Student: One methionine of the target, a bacterial DUF1311 domain-containing protein, lies against a phenylalanine, a tryptophan and a threonine of the starting nanobody.

The target is: MAIFSCLSLFGQSVSKHPIDVELDRCLQDSSGQSTAGMRECTYAAMDAWDDAMNKTYVELMMALSPASQDSLRQAQRAWLVFRDSQFALNDQVYMNDLNGTMYHVMASYANMDVVKRRAEELRNMMEIVKLK

The nanobody is: QVQLQESGGGLVQPGGSLRLSCAASGSFDSVIFIGWYRQPPGKQREWVATILQSNSRLYADSVKGRFAISRDNAKNTVYLQMNDLKPEDTAVYYCNAFSAGSISWGQGTQVTVSS

Backbone model:
């Protein structure tokens, strides 16, 4: 029942995904006390979102018709191209056009969010497919 | 969207102290961290201090031991206590809130350290 996380100054959360919970734990740990450690925590979260996304992709492939499988495959290939291009844009803006190590942390969060949003998109689709 | 308003800047002599305030309003749901940057005359904006949801606090080397970032959640306000101020601390100080995919800035408050 009580799976809600409560954020103080940074707002309220109804519930958090286990990957977000682990990111918060990592950032609270001593490794989260440096910009390098914050980046490491963020990269670990991004890897976890990538794994979650790929897991949902497989689940969708098992549940969808062949025509829908073809559409999903094409969409995911296009998304991978977008992901790599957006990573390049984020890195250029935050690491080269802006000066300071805190901007490098911002880049890692922006890149992680690209993957997280895709994982959430595929999960939402899987939830709809389950209702059928 | 979060909106930020700084206050507390002014003119102070070397060795003096100031406390900057950053009042936050609006939506905080996606805010990851809030912090302070400064732009010295003729220079690029540089990071000063950051506070996370976890209450972890990070500082640039140039201000460690002299500056302290804190927050008051009841007032939705982040503070920067600046002690032992030096002429090189002269800058416009900006409050910043970072969400994945967006950055919110205040309009800045001038700090001038001059004898």
């Amino acid at each position: 029942m009580a799976i809600f996380s409560c954020l103080s100054l940074f707002g309220q959360s109804v519930s958090k995904h286990p990957i977000d919970v682990e990111l918060d734990r990592c950032l609270q740990d001593s490794s989260g006390q440096s910009t390098a450690g914050m980046r490491e925590c963020t990269y670990a979260a991004m890897d976890a979102w990538d794994d979650a996304m790929n897991k949902t992709y497989v689940e969708l492939m098992m549940a969808l018709s062949p025509a829908s499988q073809d559409s999903l495959r094409q969409a995911q290939r296009a998304w991978l191209v977008f992901r790599d291009s957006q990573f390049a844009l984020n890195d250029q803006v935050y690491m080269n056009d802006l000066n300071g190590t805190m901007y490098h942390v911002m880049a890692s969060y922006a890149n992680m969010d690209v993957v997280k949003r895709r994982a959430e998109e595929l999960r939402n689709m899987m939830e709809i497919v389950k209702l059928k | 969207q979060v909106q930020l308003q700084e206050s507390g800047g002014g003119l102070v002599q070397p060795g003096g102290s100031l406390r900057l305030s950053c009042a936050a309003s609006g939506s905080f749901d996606s805010v990851i961290f809030i912090g302070w940057y400064r732009q010295p005359p003729g220079k690029q904006r540089e990071w000063v201090a950051t506070i996370l949801q976890s209450n972890s606090r990070l500082y640039a080397d140039s201000v460690k031991g002299r500056f302290a970032i804190s927050r008051d959640n009841a007032k939705n306000t982040v503070y920067l206590q600046m002690n032992d101020l030096k002429p090189e601390d002269t800058a416009v100080y900006y409050c910043n809130a970072f969400s994945a995919g967006s950055i919110s800035w205040g309009q800045g408050t001038q700090v001038t350290v001059s004898s």

What surrounds that methionine?

Tutor: It is the target's Met102, part of a hydrophobic helical surface with Tyr103, Met106 and Tyr109. The nanobody also reaches target Leu27, Gln28 and Met38, and Phe10 near the N-terminus. Numbering is sequential along each chain, not an antibody scheme. All structures and binding outcomes here are computed, not measured.

Student: What does changing the nanobody's Phe33 to Tyr in CDR1 do?

Tutor: Predicted binding is reduced. Phe33 rests against the target's Met38, Met102, Met106 and Tyr109, whereas the variant cannot be placed reliably. The added hydroxyl may be hard to bury among such nonpolar groups.

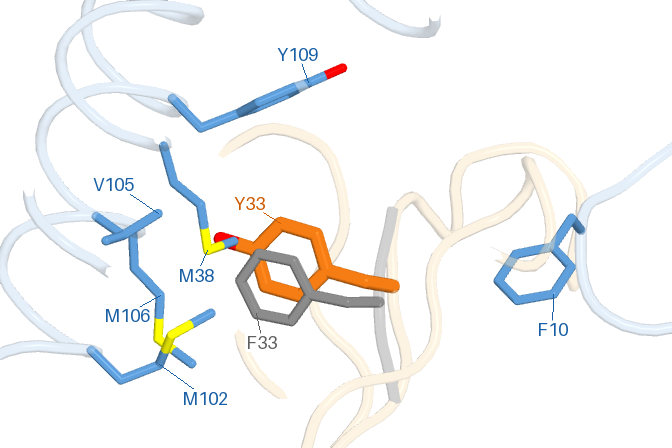
Phe33 to Tyr near Met38, Met102, Met106 and Tyr109, with the old side chain gray, the new one orange and target residues blue. Dashes in these pictures mark polar contacts in a single prediction; some don't hold up in repeat predictions, and the text doesn't count them.

Student: And Ser54 to Val, in CDR2?

Tutor: Predicted affinity increases, making this the baseline, the design that later changes build on. Serine touches only the target's Gln28, while valine also reaches Asp24 and Leu27. Its two methyl groups probably cover this helix surface better.

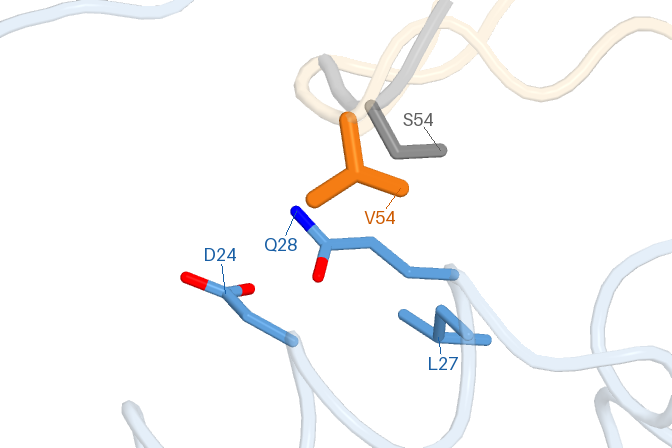
Ser54 to Val beside target Asp24, Leu27 and Gln28.

Student: What about Val31 to Met in CDR1?

Tutor: This design is predicted to bind far more weakly. Val31 lies against the target's Phe10, and with methionine the binding position is uncertain. A long, flexible chain may fit poorly in place of a compact one.

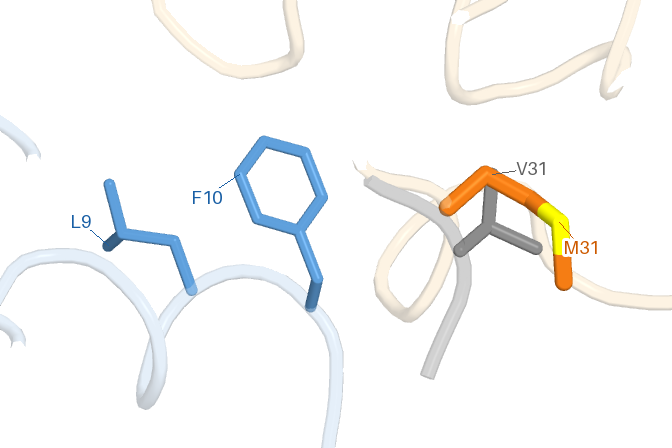
Val31 to Met near target Leu9 and Phe10.

Student: Next come Leu58 to Glu in CDR2, with Phe98 to Tyr and Ala100 to Tyr in CDR3.

Tutor: Predicted binding is greatly reduced, and no dependable complex emerges. In the baseline, Leu58 meets target Gln33, Ser34 and Met38, Phe98 meets Tyr94, Met106 and Tyr109, and Ala100 meets Asp113. Charge, a hydroxyl and extra bulk arrive together, and any could be responsible.

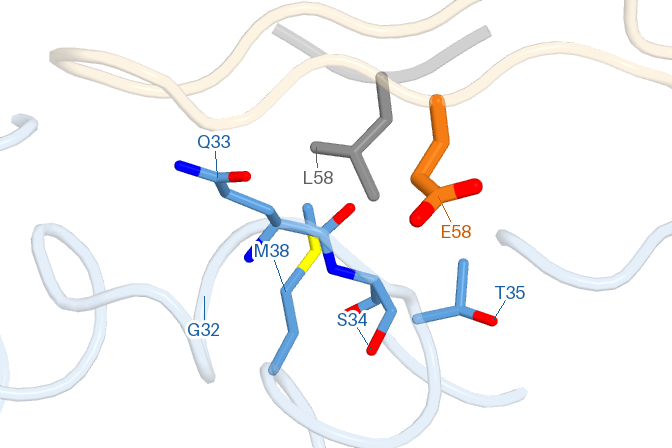
Leu58 to Glu near target Gln33, Ser34 and Met38.

Student: How about Gln53 to Thr and Val54 to Tyr in CDR2, plus Phe98 to Met?

Tutor: Predicted affinity falls sharply. The changes disturb Gln53 at target Phe10, Val54 at the Leu27 helix and Phe98 at the Met106 helix. With the new placement in doubt, their effects cannot be separated.

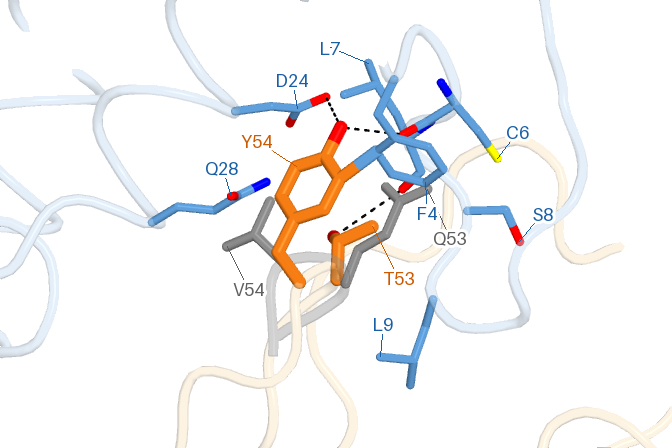
Val54 to Tyr and Gln53 to Thr, with target Leu9, Asp24 and Gln28 among the residues drawn.

Student: What happens with Val31 to Gly?

Tutor: Predicted binding is reduced, and the arrangement of the complex is unclear. Glycine removes the side chain that meets target Phe10 and may loosen the loop. Since methionine also loses ground, valine's intermediate size seems to suit this position.

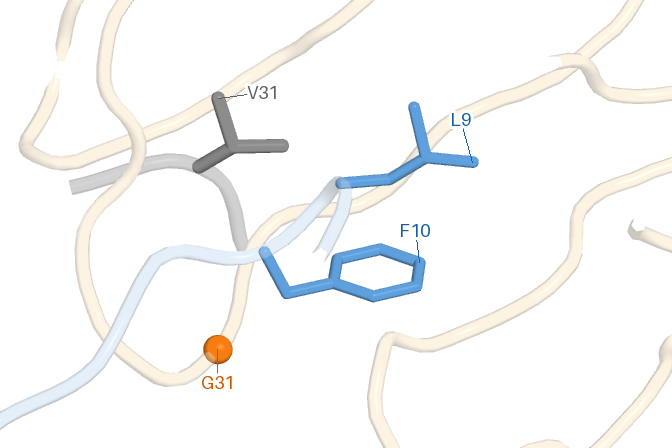
Val31 to Gly, laid onto the earlier design's pose, near target Leu9 and Phe10.

Student: And Ser30 to Asp and Ile32 to Phe in CDR1, with Ala100 to Ser?

Tutor: The modelled interface improves, and all three enter the baseline. Phe32 keeps isoleucine's contact with target Tyr109 and adds Asp113. Where alanine only touches Asp113, the Ser100 hydroxyl hydrogen-bonds to it and to Arg117. Position 30 has no lasting target contact either way. Meanwhile, the nanobody's Phe33 lets go of Met38, and its Ile103 of Met106. The larger ring and the hydrogen bonds may both help, but neither is tested alone.

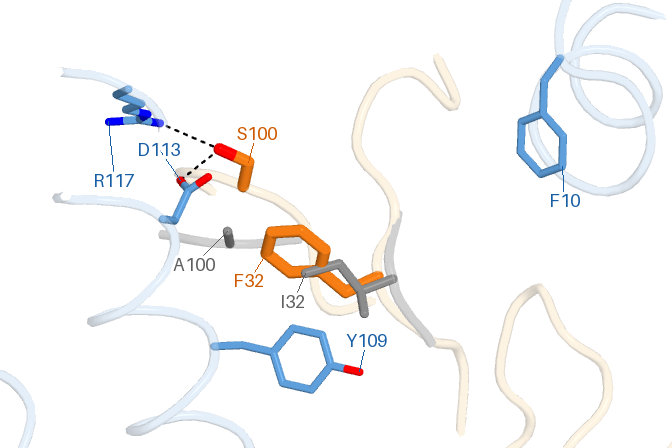
Ala100 to Ser and Ile32 to Phe near target Tyr109, Asp113 and Arg117.

Student: What does Gln53 to Tyr do?

Tutor: Predicted affinity decreases steeply. Glutamine sits against the target's Phe10, while the tyrosine variant has no trustworthy placement. The rigid ring may be difficult to accommodate among these neighbours.

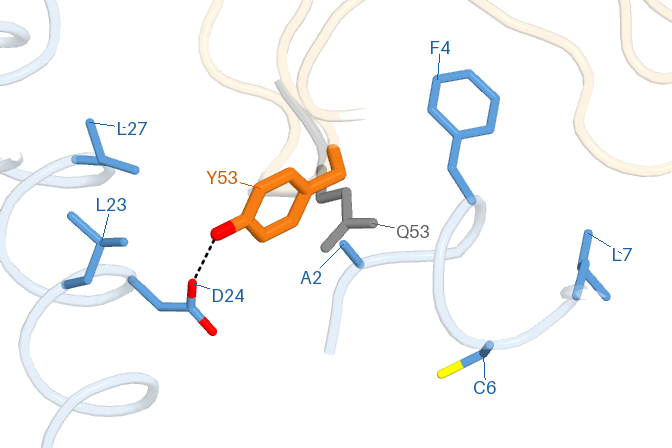
Gln53 to Tyr, with target Leu23, Asp24 and Leu27 among the residues drawn.

Student: And Val54 to Thr?

Tutor: The design is predicted to bind more weakly. Threonine keeps target Gln28 but loses Asp24 and Leu27, leaving the same contact serine has. It is shaped much like valine, with a hydroxyl replacing one methyl, so nonpolar character appears to matter here.

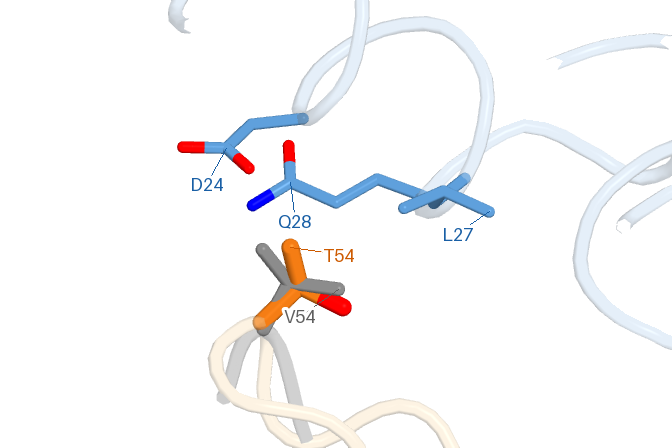
Val54 to Thr beside target Asp24, Leu27 and Gln28.

Student: What about Phe28 to Val in CDR1?

Tutor: The modelled interface deteriorates badly. Phe28 has no persistent target contact, whereas valine touches the target's Phe10. The nanobody's Ala24, Asn73 and Asn76 also pick up Phe10, while Gln53 loses it. Those contacts do not explain the decline, though the original ring may support the loop's shape.

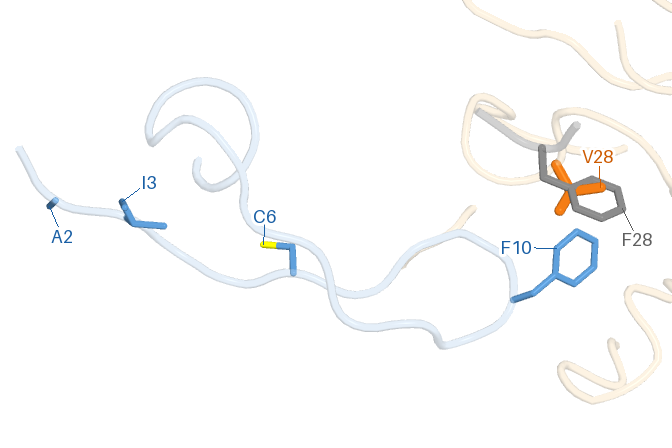
Phe28 to Val near target Ile3, Cys6 and Phe10.

Student: How does Gln53 to Ile fare?

Tutor: Predicted binding is reduced. Isoleucine retains the contact with target Phe10, the nanobody's Asn73 and Val78 join it, and Asn76 hydrogen-bonds to the backbone of target Leu9. The cause is not evident, but extra contact with this N-terminal stretch again comes without a gain.

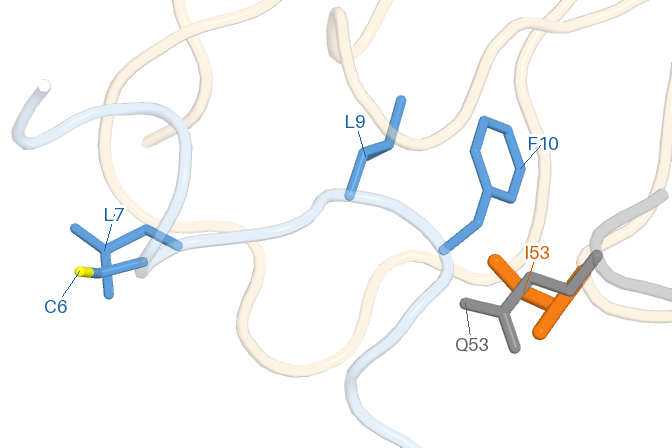
Gln53 to Ile near target Leu9 and Phe10.

Student: Now Phe33 to Met, with Gln53 to Tyr and Ser56 to Thr in CDR2?

Tutor: This design is predicted to bind more tightly and becomes the baseline. The nanobody shifts on the target. Position 53 leaves Phe10, and its tyrosine lies against Met1, Asp24 and Leu27, hydrogen-bonding to Asp24. Met33 keeps the phenylalanine's contacts with Met102, Val105 and Met106 but drops Tyr109. Thr56 preserves serine's hydrogen bond to the Leu27 backbone.

Elsewhere, Phe32 trades Asp113 for Leu27, the nanobody's Ile103 regains Met106, and its framework Trp105 reaches target Tyr103. Since Tyr53 alone fares poorly, its effect depends on the accompanying changes. Flexible Met33 might permit the shift, but that is an inference.

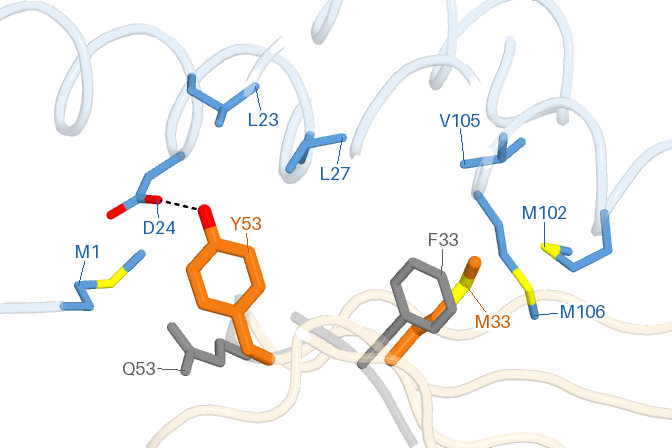
Phe33 to Met and Gln53 to Tyr near target Asp24, Leu27, Met102, Val105 and Met106.

Student: What follows from Arg57 to Ile in CDR2?

Tutor: Predicted affinity drops a long way, and the complex is poorly defined. Arg57 has no stable target contact, so contacts offer no explanation. It may help hold CDR2 in shape.

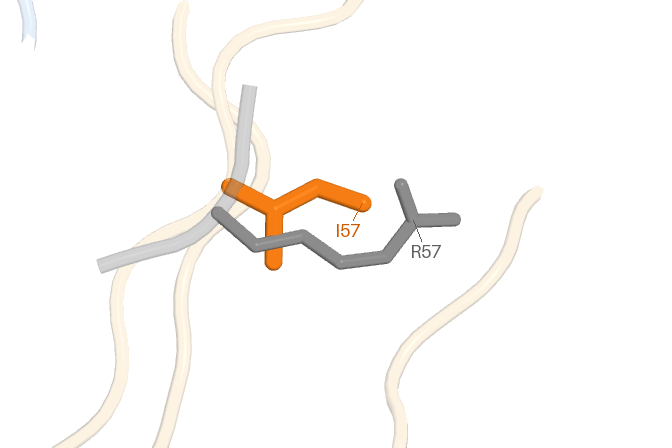
Arg57 to Ile, with no target residue close enough to be drawn.

Student: And Leu52 to Pro and Val54 to Leu in CDR2, with Gly101 to Trp in CDR3?

Tutor: Predicted binding is much reduced, with no reliable placement. In the baseline, Leu52 bridges target Leu27 and Met38, Val54 covers the Leu27 helix, and Gly101 just grazes Tyr94 and Ala110. Proline could distort the backbone, or either larger side chain could crowd the interface.

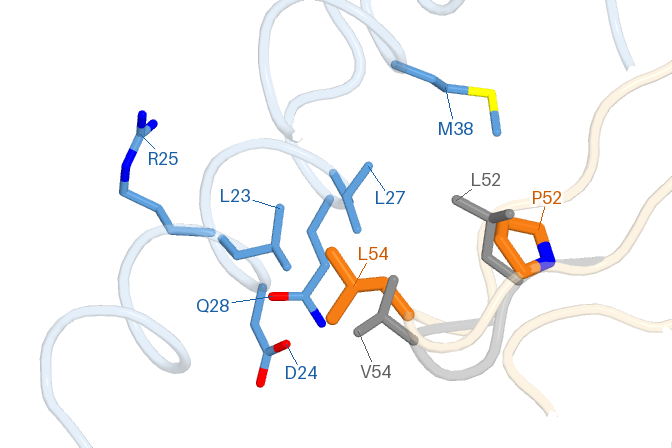
Val54 to Leu and Leu52 to Pro, laid onto the earlier design's pose, near target Asp24, Leu27, Gln28 and Met38.

Student: What about Phe32 to Gly, Leu58 to Lys and Phe98 to Leu?

Tutor: The result is predicted to bind much more weakly, and where it sits is uncertain. It gives up the Phe32 ring at target Leu27 and Tyr109 and the Phe98 ring at Tyr94, Met106 and Tyr109. It also puts a charge where Leu58 meets Ser34 and Met38. Lost hydrophobic packing is a plausible cause, though no single change can be blamed.

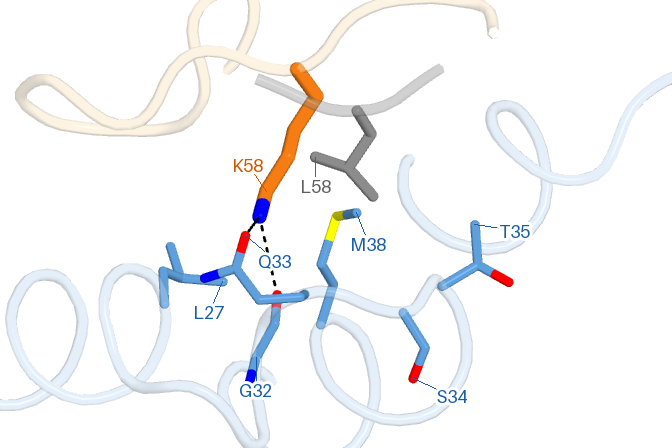
Leu58 to Lys near target Gln33, Ser34 and Met38.

Student: How do Met33 to Leu, Thr56 to Lys and Ser100 to Arg turn out?

Tutor: The modelled interface deteriorates severely. Leu33 keeps target Met106 but loses Met102 and Val105. Lys56 moves the backbone hydrogen bond from Leu27 to Gln28 and lies along Gln28, Gly32 and Gln33. Ser100 only brushes the target in this baseline, whereas arginine forms salt bridges with Asp113 and Glu120 but also approaches the positive Lys116 and Arg117. Repulsion and lost packing may outweigh those bridges.

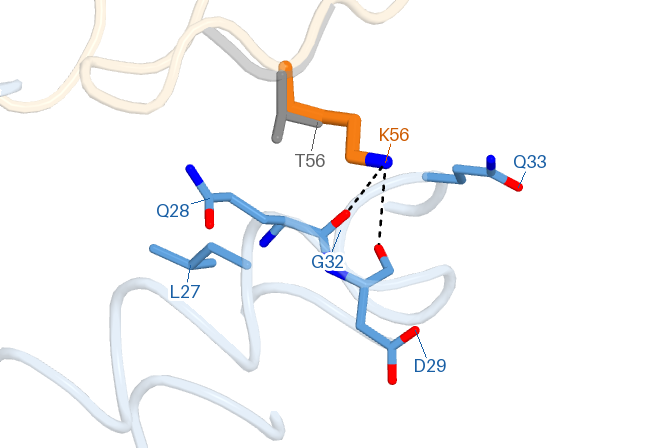
Thr56 to Lys near target Leu27, Gln28, Gly32 and Gln33.

Student: And the nanobody's Ile103 to Leu, in CDR3?

Tutor: Predicted binding is improved, and the baseline takes this change. Leucine keeps isoleucine's contact with target Met106 and adds target Tyr103. The two are equal in size, but leucine branches farther from the backbone, which probably helps it reach the ring.

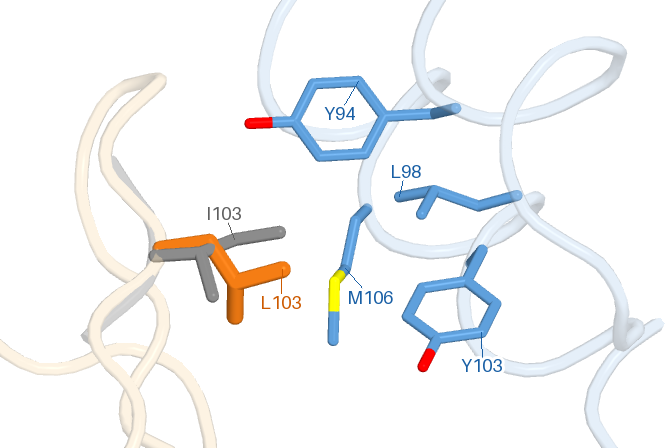
Ile103 to Leu near target Tyr94, Leu98, Tyr103 and Met106.

Student: What about Leu58 to Val, Phe98 to Lys and Gly101 to Phe?

Tutor: Predicted affinity decreases greatly, and the variant finds no convincing position. Valine shortens the side chain at target Gln33, Ser34 and Met38, while lysine brings charge toward Tyr94, Met106 and Tyr109. Phenylalanine adds bulk where the Gly101 backbone hydrogen-bonds to Tyr94. Each could contribute.

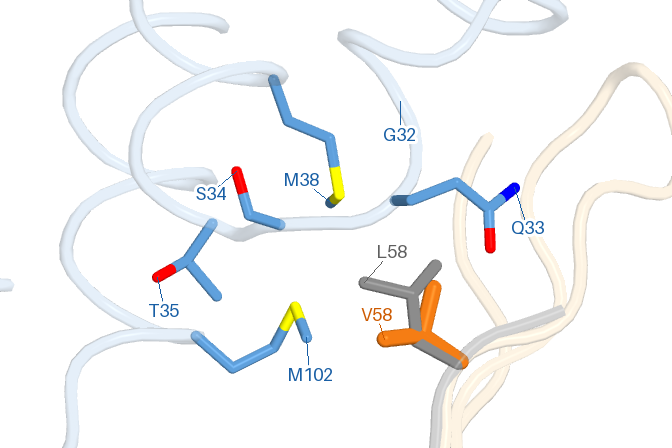
Leu58 to Val, laid onto the earlier design's pose, near target Gln33, Ser34 and Met38.

Student: Which design comes out best overall?

Tutor: The baseline with Ile103 to Leu, which also carries Asp30, Phe32, Met33, Tyr53, Val54, Thr56 and Ser100. It is predicted to bind far more tightly than the start, with a confidently modelled interface.

Its sequence is: QVQLQESGGGLVQPGGSLRLSCAASGSFDDVFMIGWYRQPPGKQREWVATILYVNTRLYADSVKGRFAISRDNAKNTVYLQMNDLKPEDTAVYYCNAFSSGSLSWGQGTQVTVSS

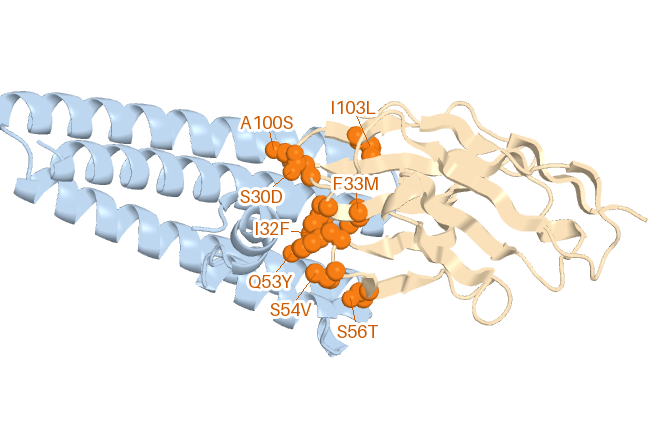
The whole final complex, with the target pale blue, the nanobody pale orange and side chains that differ from the start as orange spheres.

Student: So what does this target want from a binder?

Tutor: The predictions favor hydrophobic cover over two neighbouring patches. On the helical surface around target Met102, Tyr103, Met106 and Tyr109, that means the nanobody's flexible Met33, aromatic Phe32 and Phe98, and Leu103, supported by framework Tyr37, Trp47 and Trp105. Around target Leu27 and Met38, it means Leu52, Leu58 and a compact, nonpolar Val54.

They also favor uncharged hydrogen-bonding partners around these patches: Thr56 for the target's Leu27 backbone, Ser100 for Asp113, the Gly101 backbone for Tyr94 and framework Gln44 for Asn99. Tyr53 suits target Asp24, but is favored only in the company of Met33 and Thr56.

The predictions argue against hydroxyls at positions 33 and 54, and against chasing extra contacts with target Phe10. Designs with charge at 56, 58, 98 or 100, or bulk at 101, also fare poorly, although those changes always come in groups. Val31 is best kept, as are Phe28 and Arg57, which seem to matter even without steady contact with the target.